The target is a putative restriction endonuclease domain-containing protein from a Deltaproteobacteria bacterium.

Target sequence: MWRRDAVLPLTARYIRVPPILAVEVGGREEGEPELREKAQWYLGRGVAVVWLVLPKTRDVVVVTAGGETRHAVGDRLTPHPALPGLAPAVERFFRQLPPAS

Starting minibinder: GFYVEIYKAKDAPKEIEDVISFIPYIYLNFPRLLDGEKLEFEDEKIEITVKKIDDDTLTITFTSVNSGRVLKATARRN

Backbone model:
């Protein structure tokens, strides 16, 4: 049963199927440790894979129950078996962002 | 903050990959989108808008300028 309060609100009467993928974007106030905690929360609720998109370092961290992998600009994400063929190039996540000042 | 949900996708069509690439930009411009601003990307030929469905749920709409095709995604508050 999902919690009702913040991330994936569910009623007490039934359980919705959790998403396969959750994507979180790092910001000025949420660094990597905070995002990893959220990733573990999603995984504990049945999400299969979490992507942590990190504008400060221009990396994407892919988190699963089996561990995590970090991907930098120049690489593609490794597709998850539950989402075959979904393997974006890391640079696409940052192409529309201004350069770091 | 909000996160974008992807449910069951037997195929991961190119449209999903294109939409996902804009998630960081949507996040960084979230206040402008919530105020009703339309974000246009002329070099990518796409327009992005956001509509609040309830306190915890948004619809993100991607419209191709050239074809008029519309793709929608759901974002949820965490």
């Amino acid at each position: 049963m999902w919690r009702r309060d913040a991330v994936l609100p569910l009623t007490a009467r039934y359980i919705r199927v959790p998403p396969i993928l959750a994507v979180e974007v790092g910001g000025r106030e949420e660094g990597e440790p905070e995002l990893r905690e959220k990733a573990q929360w999603y995984l504990g609720r049945g999400v299969a894979v979490v992507w942590l998109v990190l504008p400060k370092t221009r990396d994407v961290v892919v988190v699963t129950a089996g561990g995590e992998t970090r991907h930098a600009v120049g690489d593609r994400l490794t597709p998850h078996p539950a989402l075959p063929g979904l393997a974006p190039a890391v640079e696409r996540f940052f192409r529309q962002l201004p350069p770091a000042s | 903050g909000f996160y974008v949900e992807i449910y069951k996708a037997k195929d991961a069509p190119k449209e999903i990959e294109d939409v996902i690439s804009f998630i960081p930009y949507i996040y960084l411009n979230f206040p402008r989108l919530l105020d009703g601003e339309k974000l246009e990307f002329e070099d990518e030929k796409i327009e992005i808008t956001v509509k609040k469905i309830d306190d915890d749920t948004l619809t993100i709409t991607f419209t191709s300028v050239n074809s008029g095709r519309v793709l929608k995604a759901t974002a949820r508050r965490n």

All structures and binding effects here are computed, not measured, and may be mistaken.

The first variant is E17Q, which removes a charge from the binder's helix. The starting design cannot be placed reliably on the target, so Glu17 has no known partners. Put simply, the mutation is predicted to make the binder stick less tightly. The variant cannot be placed either, leaving no contacts to explain the drop, and Glu17 stays.

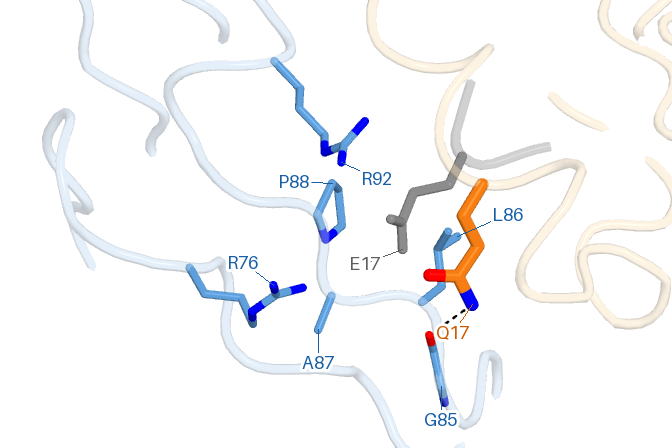
E17Q near target Leu86, Pro88 and Arg92, with the old side chain in gray, the new one in orange and target residues in blue. Each close-up shows one of several predicted models, with close polar atoms joined by dashes; the text counts only contacts that most of the models share.

P13A replaces a proline in the same helix, again with no known partners. This mutation seems to help predicted binding. A well-defined complex appears, with Ala13 against target Leu86. Alanine supplies the backbone NH that proline lacks and may let the helix settle better. This becomes the working design.

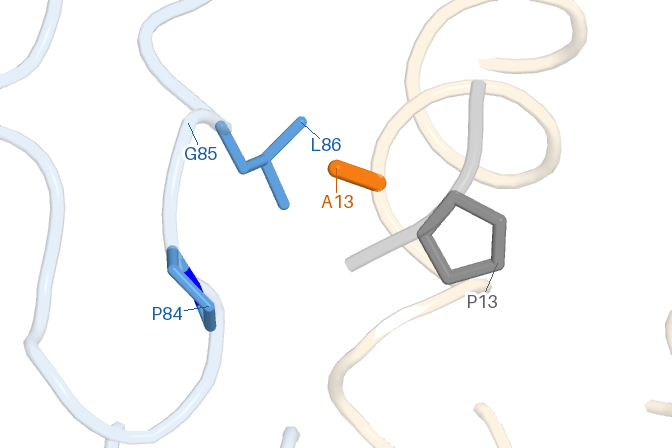
P13A beside target Pro84, Gly85 and Leu86.

Next come V4I, E5P and P24Q. In the binder's first strand, Val4 pairs its backbone with target Leu21, and Glu5 grazes target Pro19. In the helix, Pro24 rests on target Val53, Phe93 and Leu97. Set against the working design, this variant is a much weaker binder in the model. It has no reliable placement and is dropped. Proline could disrupt the strand pairing, and polar glutamine may suit the greasy patch poorly.

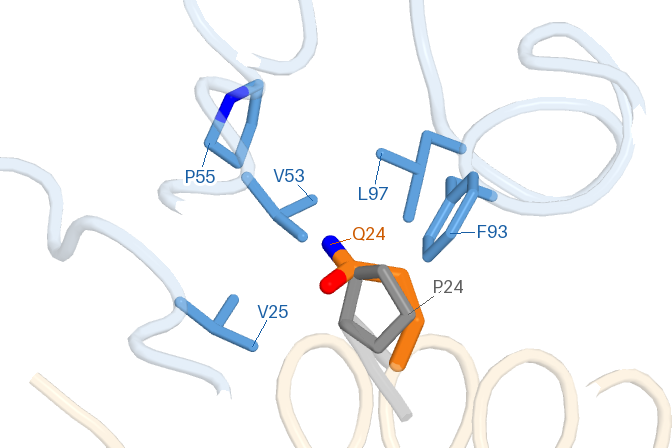
P24Q near target Val53, Phe93 and Leu97.

Consider F22H, I23A and I53L. Binder Phe22 leans on target Gln96 and binder Ile23 on target Val23, while binder Ile53, in the second strand, has no lasting partner. Predicted affinity is lowered, and the variant is set aside. Its position on the target is uncertain. Trimming Ile23 may cost hydrophobic contact, though that mutation is not tested alone.

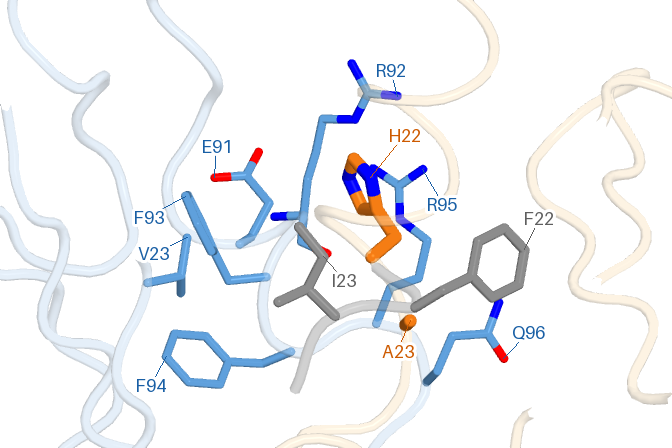
I23A and F22H near target Val23, Phe93 and Gln96.

The binder is next modified through Y3R, K8P and T59E. Its Tyr3 lies against target Pro19, Ala22 and Tyr42, whereas loop residue Lys8 and third-strand Thr59 have no steady partners. Computed affinity holds about steady. Arg3 meets target Glu24 and hydrogen-bonds to Tyr42, and Pro8 touches target Ile20. The first strand also slides, so binder Phe2 pairs with target Val25 instead of Val23. Gains and losses may cancel, and nothing is kept.

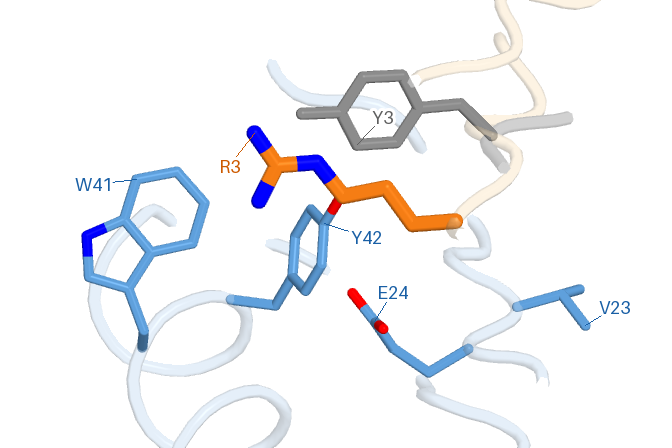
Y3R beside target Glu24 and Tyr42.

F22V shrinks the helix side chain that leans on target Gln96. In short, the binder is expected to stick about as before. Val22 loses that contact and the first strand slides in the same way, suggesting that the aromatic ring is dispensable. The working design is unchanged.

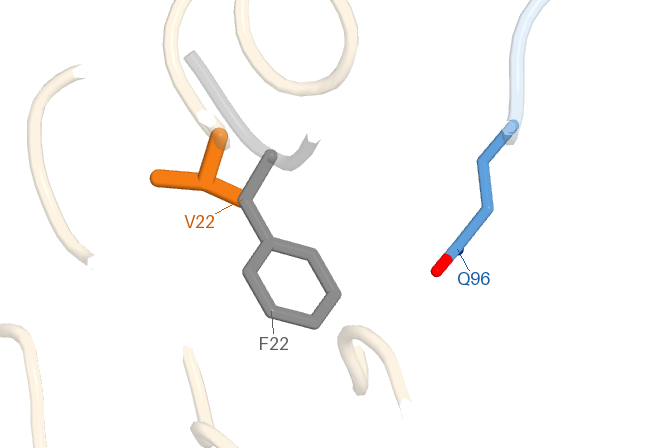
F22V near target Gln96.

E17L, S21G and P24A all fall in the helix. Binder Glu17 touches target Pro88 and forms a salt bridge and a backbone hydrogen bond with Arg92. Binder Ser21 meets target Gln96, and Pro24 sits on the target's Val53, Phe93 and Leu97 patch. The trio seems to hurt predicted binding badly and is discarded. No dependable complex emerges. Leucine cannot form the salt bridge, glycine tends to loosen helices and alanine offers little surface, so any of them could contribute.

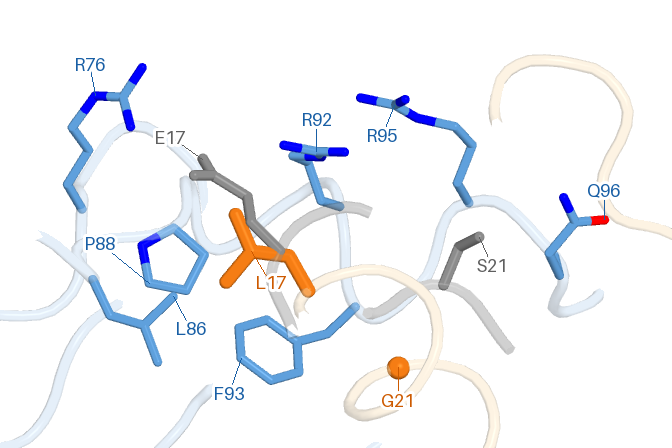
E17L and S21G near target Pro88, Arg92 and Gln96.

Another variant combines V4F, I16T and F41I. Binder Val4 pairs with target Leu21, helix residue Ile16 nestles against target Leu21, Trp51 and Leu86, and loop residue Phe41 touches target Gln96. The model rates this variant as roughly equivalent to the working design, which stays. Phe4 now pairs with target Val23, Thr16 meets target Trp2, and Ile41 keeps the Gln96 contact. The rearranged strand may offset the lost helix packing.

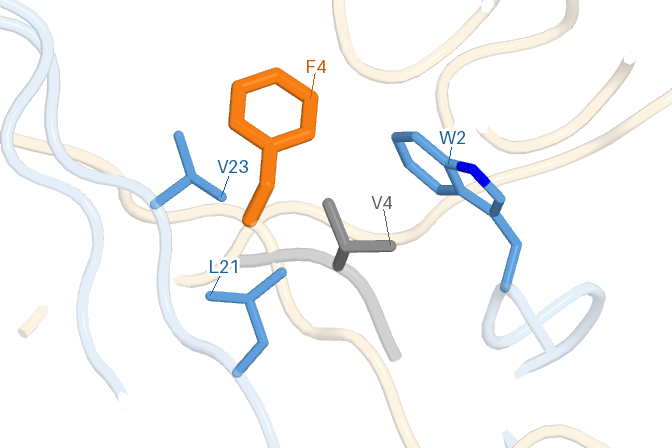
V4F with target Trp2, Leu21 and Val23.

Take D18N, I20Y and R76Q. Binder Asp18 only brushes target Arg92, and binder Arg76, in the fourth strand, has no regular contact. Binder Ile20 sits among target Trp51, Pro88, Arg92 and Phe93. Predicted affinity is sharply lowered, so the mutations are left behind. The model cannot settle on a complex. A bulky tyrosine crowding the Ile20 site is a plausible but unproven cause.

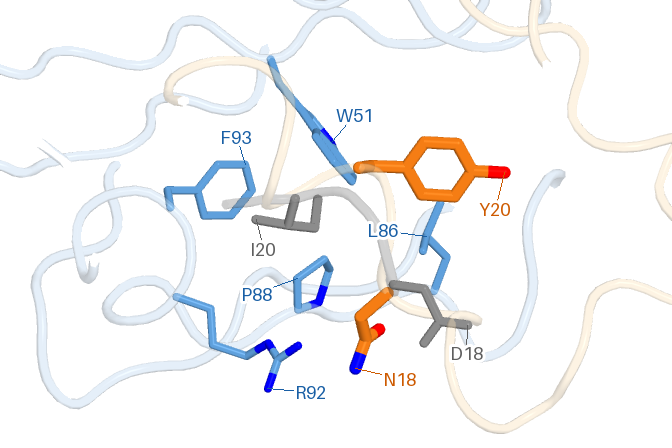
I20Y and D18N near target Trp51, Pro88, Arg92 and Phe93.

Y7F, K8P and P24M arrive together. Binder Tyr7 skims target Val17 and Ile20, Lys8 has no steady partner, and Pro24 rests on target Val53, Phe93 and Leu97. With these mutations, modelled affinity rises. Phe7 lies on target Pro18 and Pro19, Pro8 on target Ile20, and Met24 on target Phe94 and Leu97, while Phe2 again shifts to target Val25. That shift and K8P both appeared earlier without a gain, which points toward the other mutations. Methionine, in particular, may suit both the helix and the nonpolar patch. All three enter the working design.

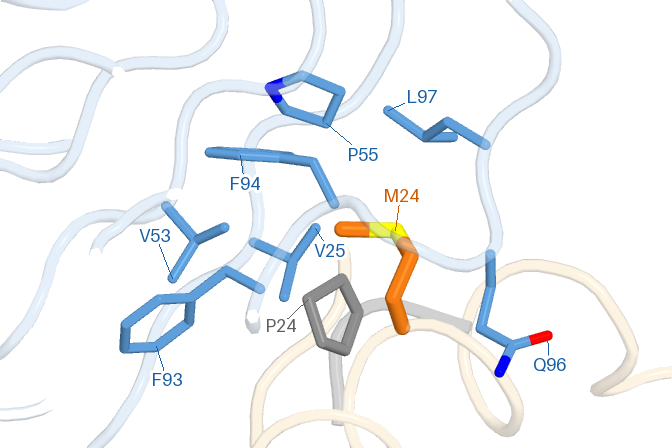
P24M near target Phe94, Gln96 and Leu97.

Now come I6W, K10I and D18W. Binder Ile6 pairs its backbone with target Leu21, loop residue Lys10 grazes target Ile20, and Asp18 grazes target Arg92. Simply put, the binder is predicted to stick far less tightly, and the variant is dropped. Its placement becomes unreliable, perhaps because a large tryptophan disturbs the paired strand.

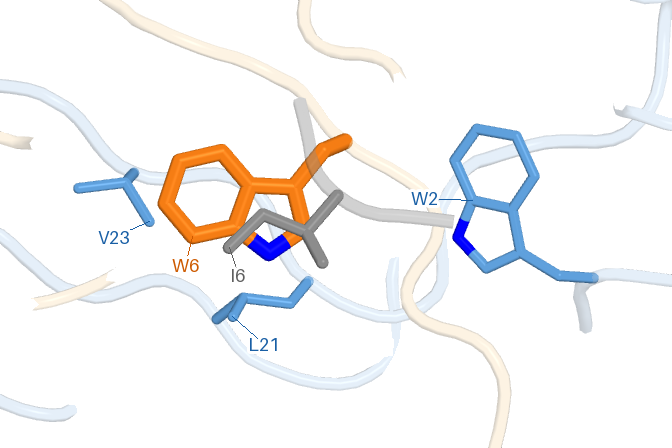
I6W near target Trp2, Leu21 and Val23.

The next set is G1Q, T59E and K72E. Binder Gly1 makes a backbone hydrogen bond to target Glu30, while Thr59 and fourth-strand Lys72 have no lasting partners. These mutations seem to help predicted binding greatly. Gln1 keeps the bond and adds packing against Glu30, and Glu72 forms a salt bridge with target Arg13. Glu59 still has no steady contact. Along the first strand, Tyr3 gains target Lys38, Glu5 hydrogen-bonds to target Tyr42, and Ile6 pairs with target Ile20. Better charge matching and a more fully engaged strand may share the credit, and all three mutations are kept.

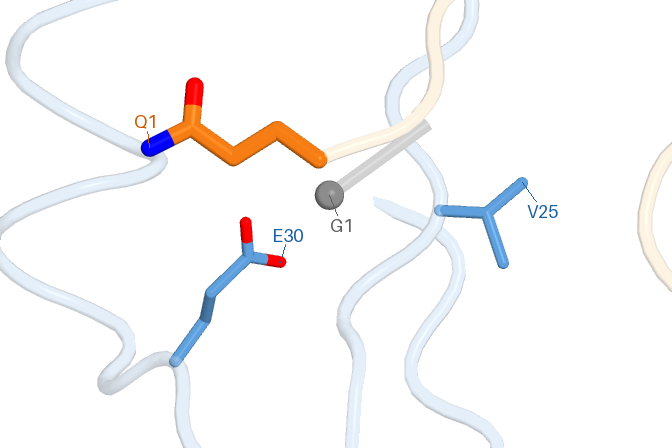
G1Q beside target Val25 and Glu30.

F2L, E17L and E59S follow. Binder Phe2 pairs with and rests on target Val25. Glu17 now only brushes target Arg76, Leu86, Pro88 and Arg92, and Glu59 has no regular partner. Against the working design, this variant is predicted to be a much weaker binder and is not kept. Leu2 preserves the Val25 contacts and Leu17 lies against Pro88 and Arg92, but Gln1 loses its bond to target Glu30 and Phe7 loses touch with target Tyr14. The local contacts explain little, though removing negative charge near the target's arginines may matter.

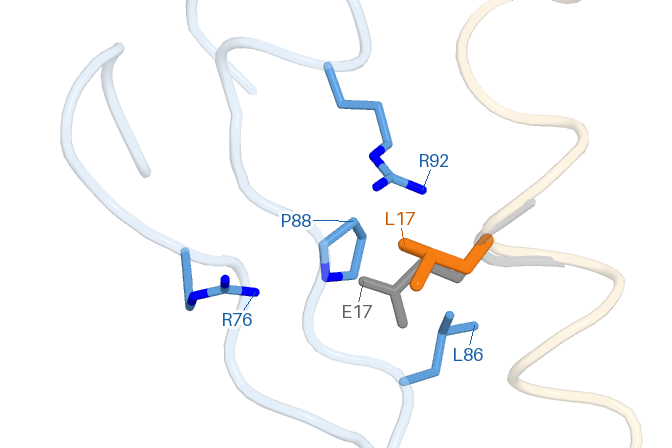
E17L near target Arg76, Leu86, Pro88 and Arg92.

Consider Y3F, F41H and E59D. Binder Tyr3 lies against target Glu24, Lys38 and Tyr42, Phe41 touches target Gln96, and Glu59 remains unpartnered. Computed affinity is lowered, so the working design stands. Phe3 keeps the same neighbors, but His41 hardly reaches Gln96 and Pro8 loses target Pro19. Looser packing may be responsible, or tyrosine's hydroxyl may suit its polar surroundings.

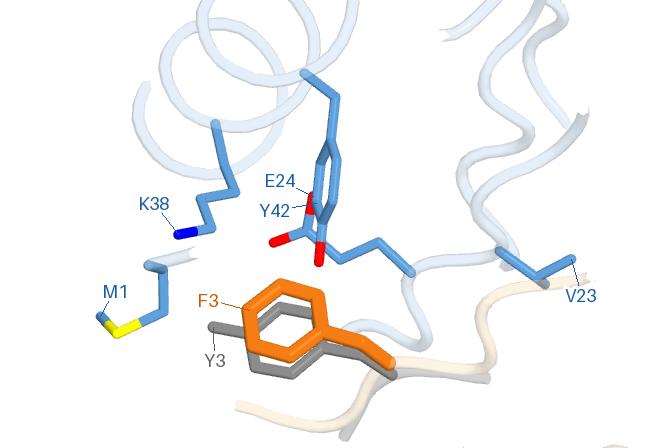
Y3F among target Glu24, Lys38 and Tyr42.

Another trio is D18A, P31S and T74I. Binder Asp18 skims target Arg92, while Pro31 in the helix and Thr74 in the fourth strand make no steady contact. With these mutations, expected affinity rises. Ile74 reaches target Leu10, whereas Ala18 still only skims Arg92 and Ser31 gains no partner. Isoleucine suits both a strand and a leucine neighbor, and the other two mutations may favor the helix. All three are carried forward.

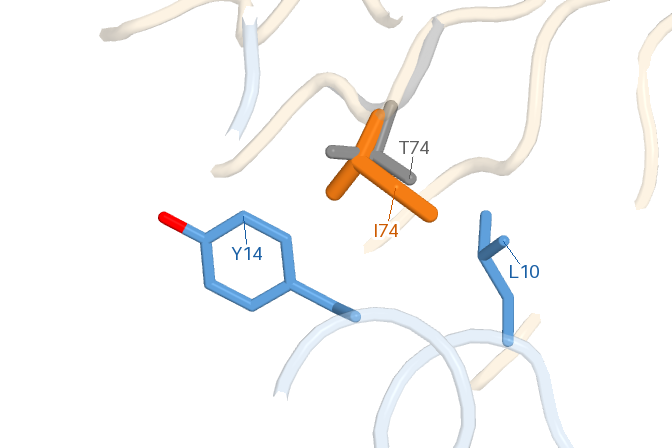
T74I near target Leu10 and Tyr14.

Then come F2W, F7Y and I23A. Binder Phe2 rests on target Val25, Phe7 on target Tyr14, Pro18 and Pro19, and Ile23 on target Val23. Put simply, the binder is predicted to hold on far less tightly, and the variant is discarded. Tyr7 keeps its neighbors, but Trp2 retains only its backbone pairing and Ala23 loses Val23. Gln1 also loses its bond to target Glu30. New contacts from Met24 to target Phe93 and from Tyr27 to target Pro55 apparently cannot compensate. Both variants containing I23A fare poorly, hinting that this position needs hydrophobic bulk.

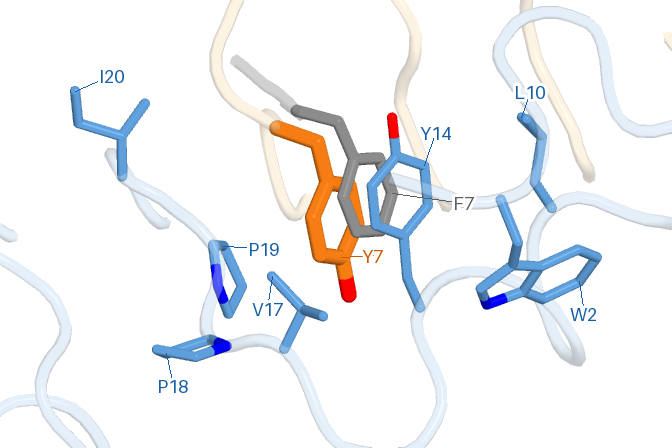
F7Y near target Tyr14, Pro18 and Pro19.

The best design overall carries G1Q, Y7F, K8P, P13A, D18A, P24M, P31S, T59E, K72E and T74I. It has a confidently modelled interface and is predicted to bind far better than the start.

Final sequence: QFYVEIFPAKDAAKEIEAVISFIMYIYLNFSRLLDGEKLEFEDEKIEITVKKIDDDTLEITFTSVNSGRVLEAIARRN

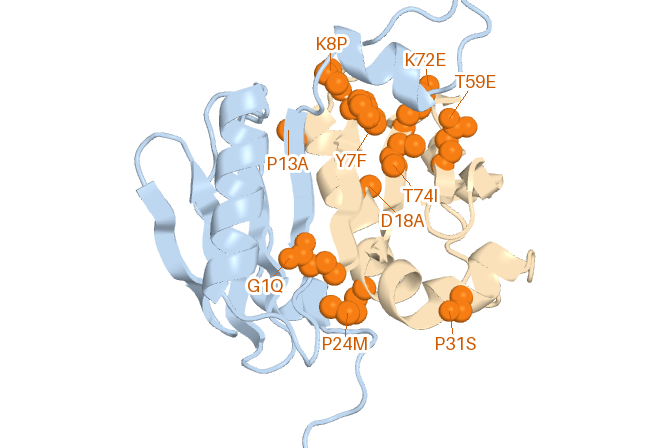
The final complex, with the target in pale blue, the binder in pale orange and side chains that differ from the start as orange spheres.

For this target, the predictions favor a binder strand that pairs backbone to backbone with target Ile20, Leu21, Val23 and Val25. On that strand, Phe2 covers target Val25, Tyr3 and Glu5 meet target Tyr42, and Phe7 and the adjoining Pro8 cover the stretch around target Pro19. Gln1 secures the tip at target Glu30.

The favored helix presents nonpolar side chains: small Ala13 near target Leu83, Ile16 and Ile20 against target Trp51, Ile23 on target Val23, and Met24 reaching target Phe94 and Leu97. Acidic Glu17 complements target Arg92, and on the binder's sheet, Glu59 and Ile74 meet target Leu10.

The predictions disfavor proline at binder position 13 and, in the starting design, loss of the charge at 17. More tentatively, since these mutations came in groups, they argue against proline at 5, tryptophan at 2 or 6, tyrosine at 20, leucine at 17, alanine at 23, and a small or polar side chain at 24.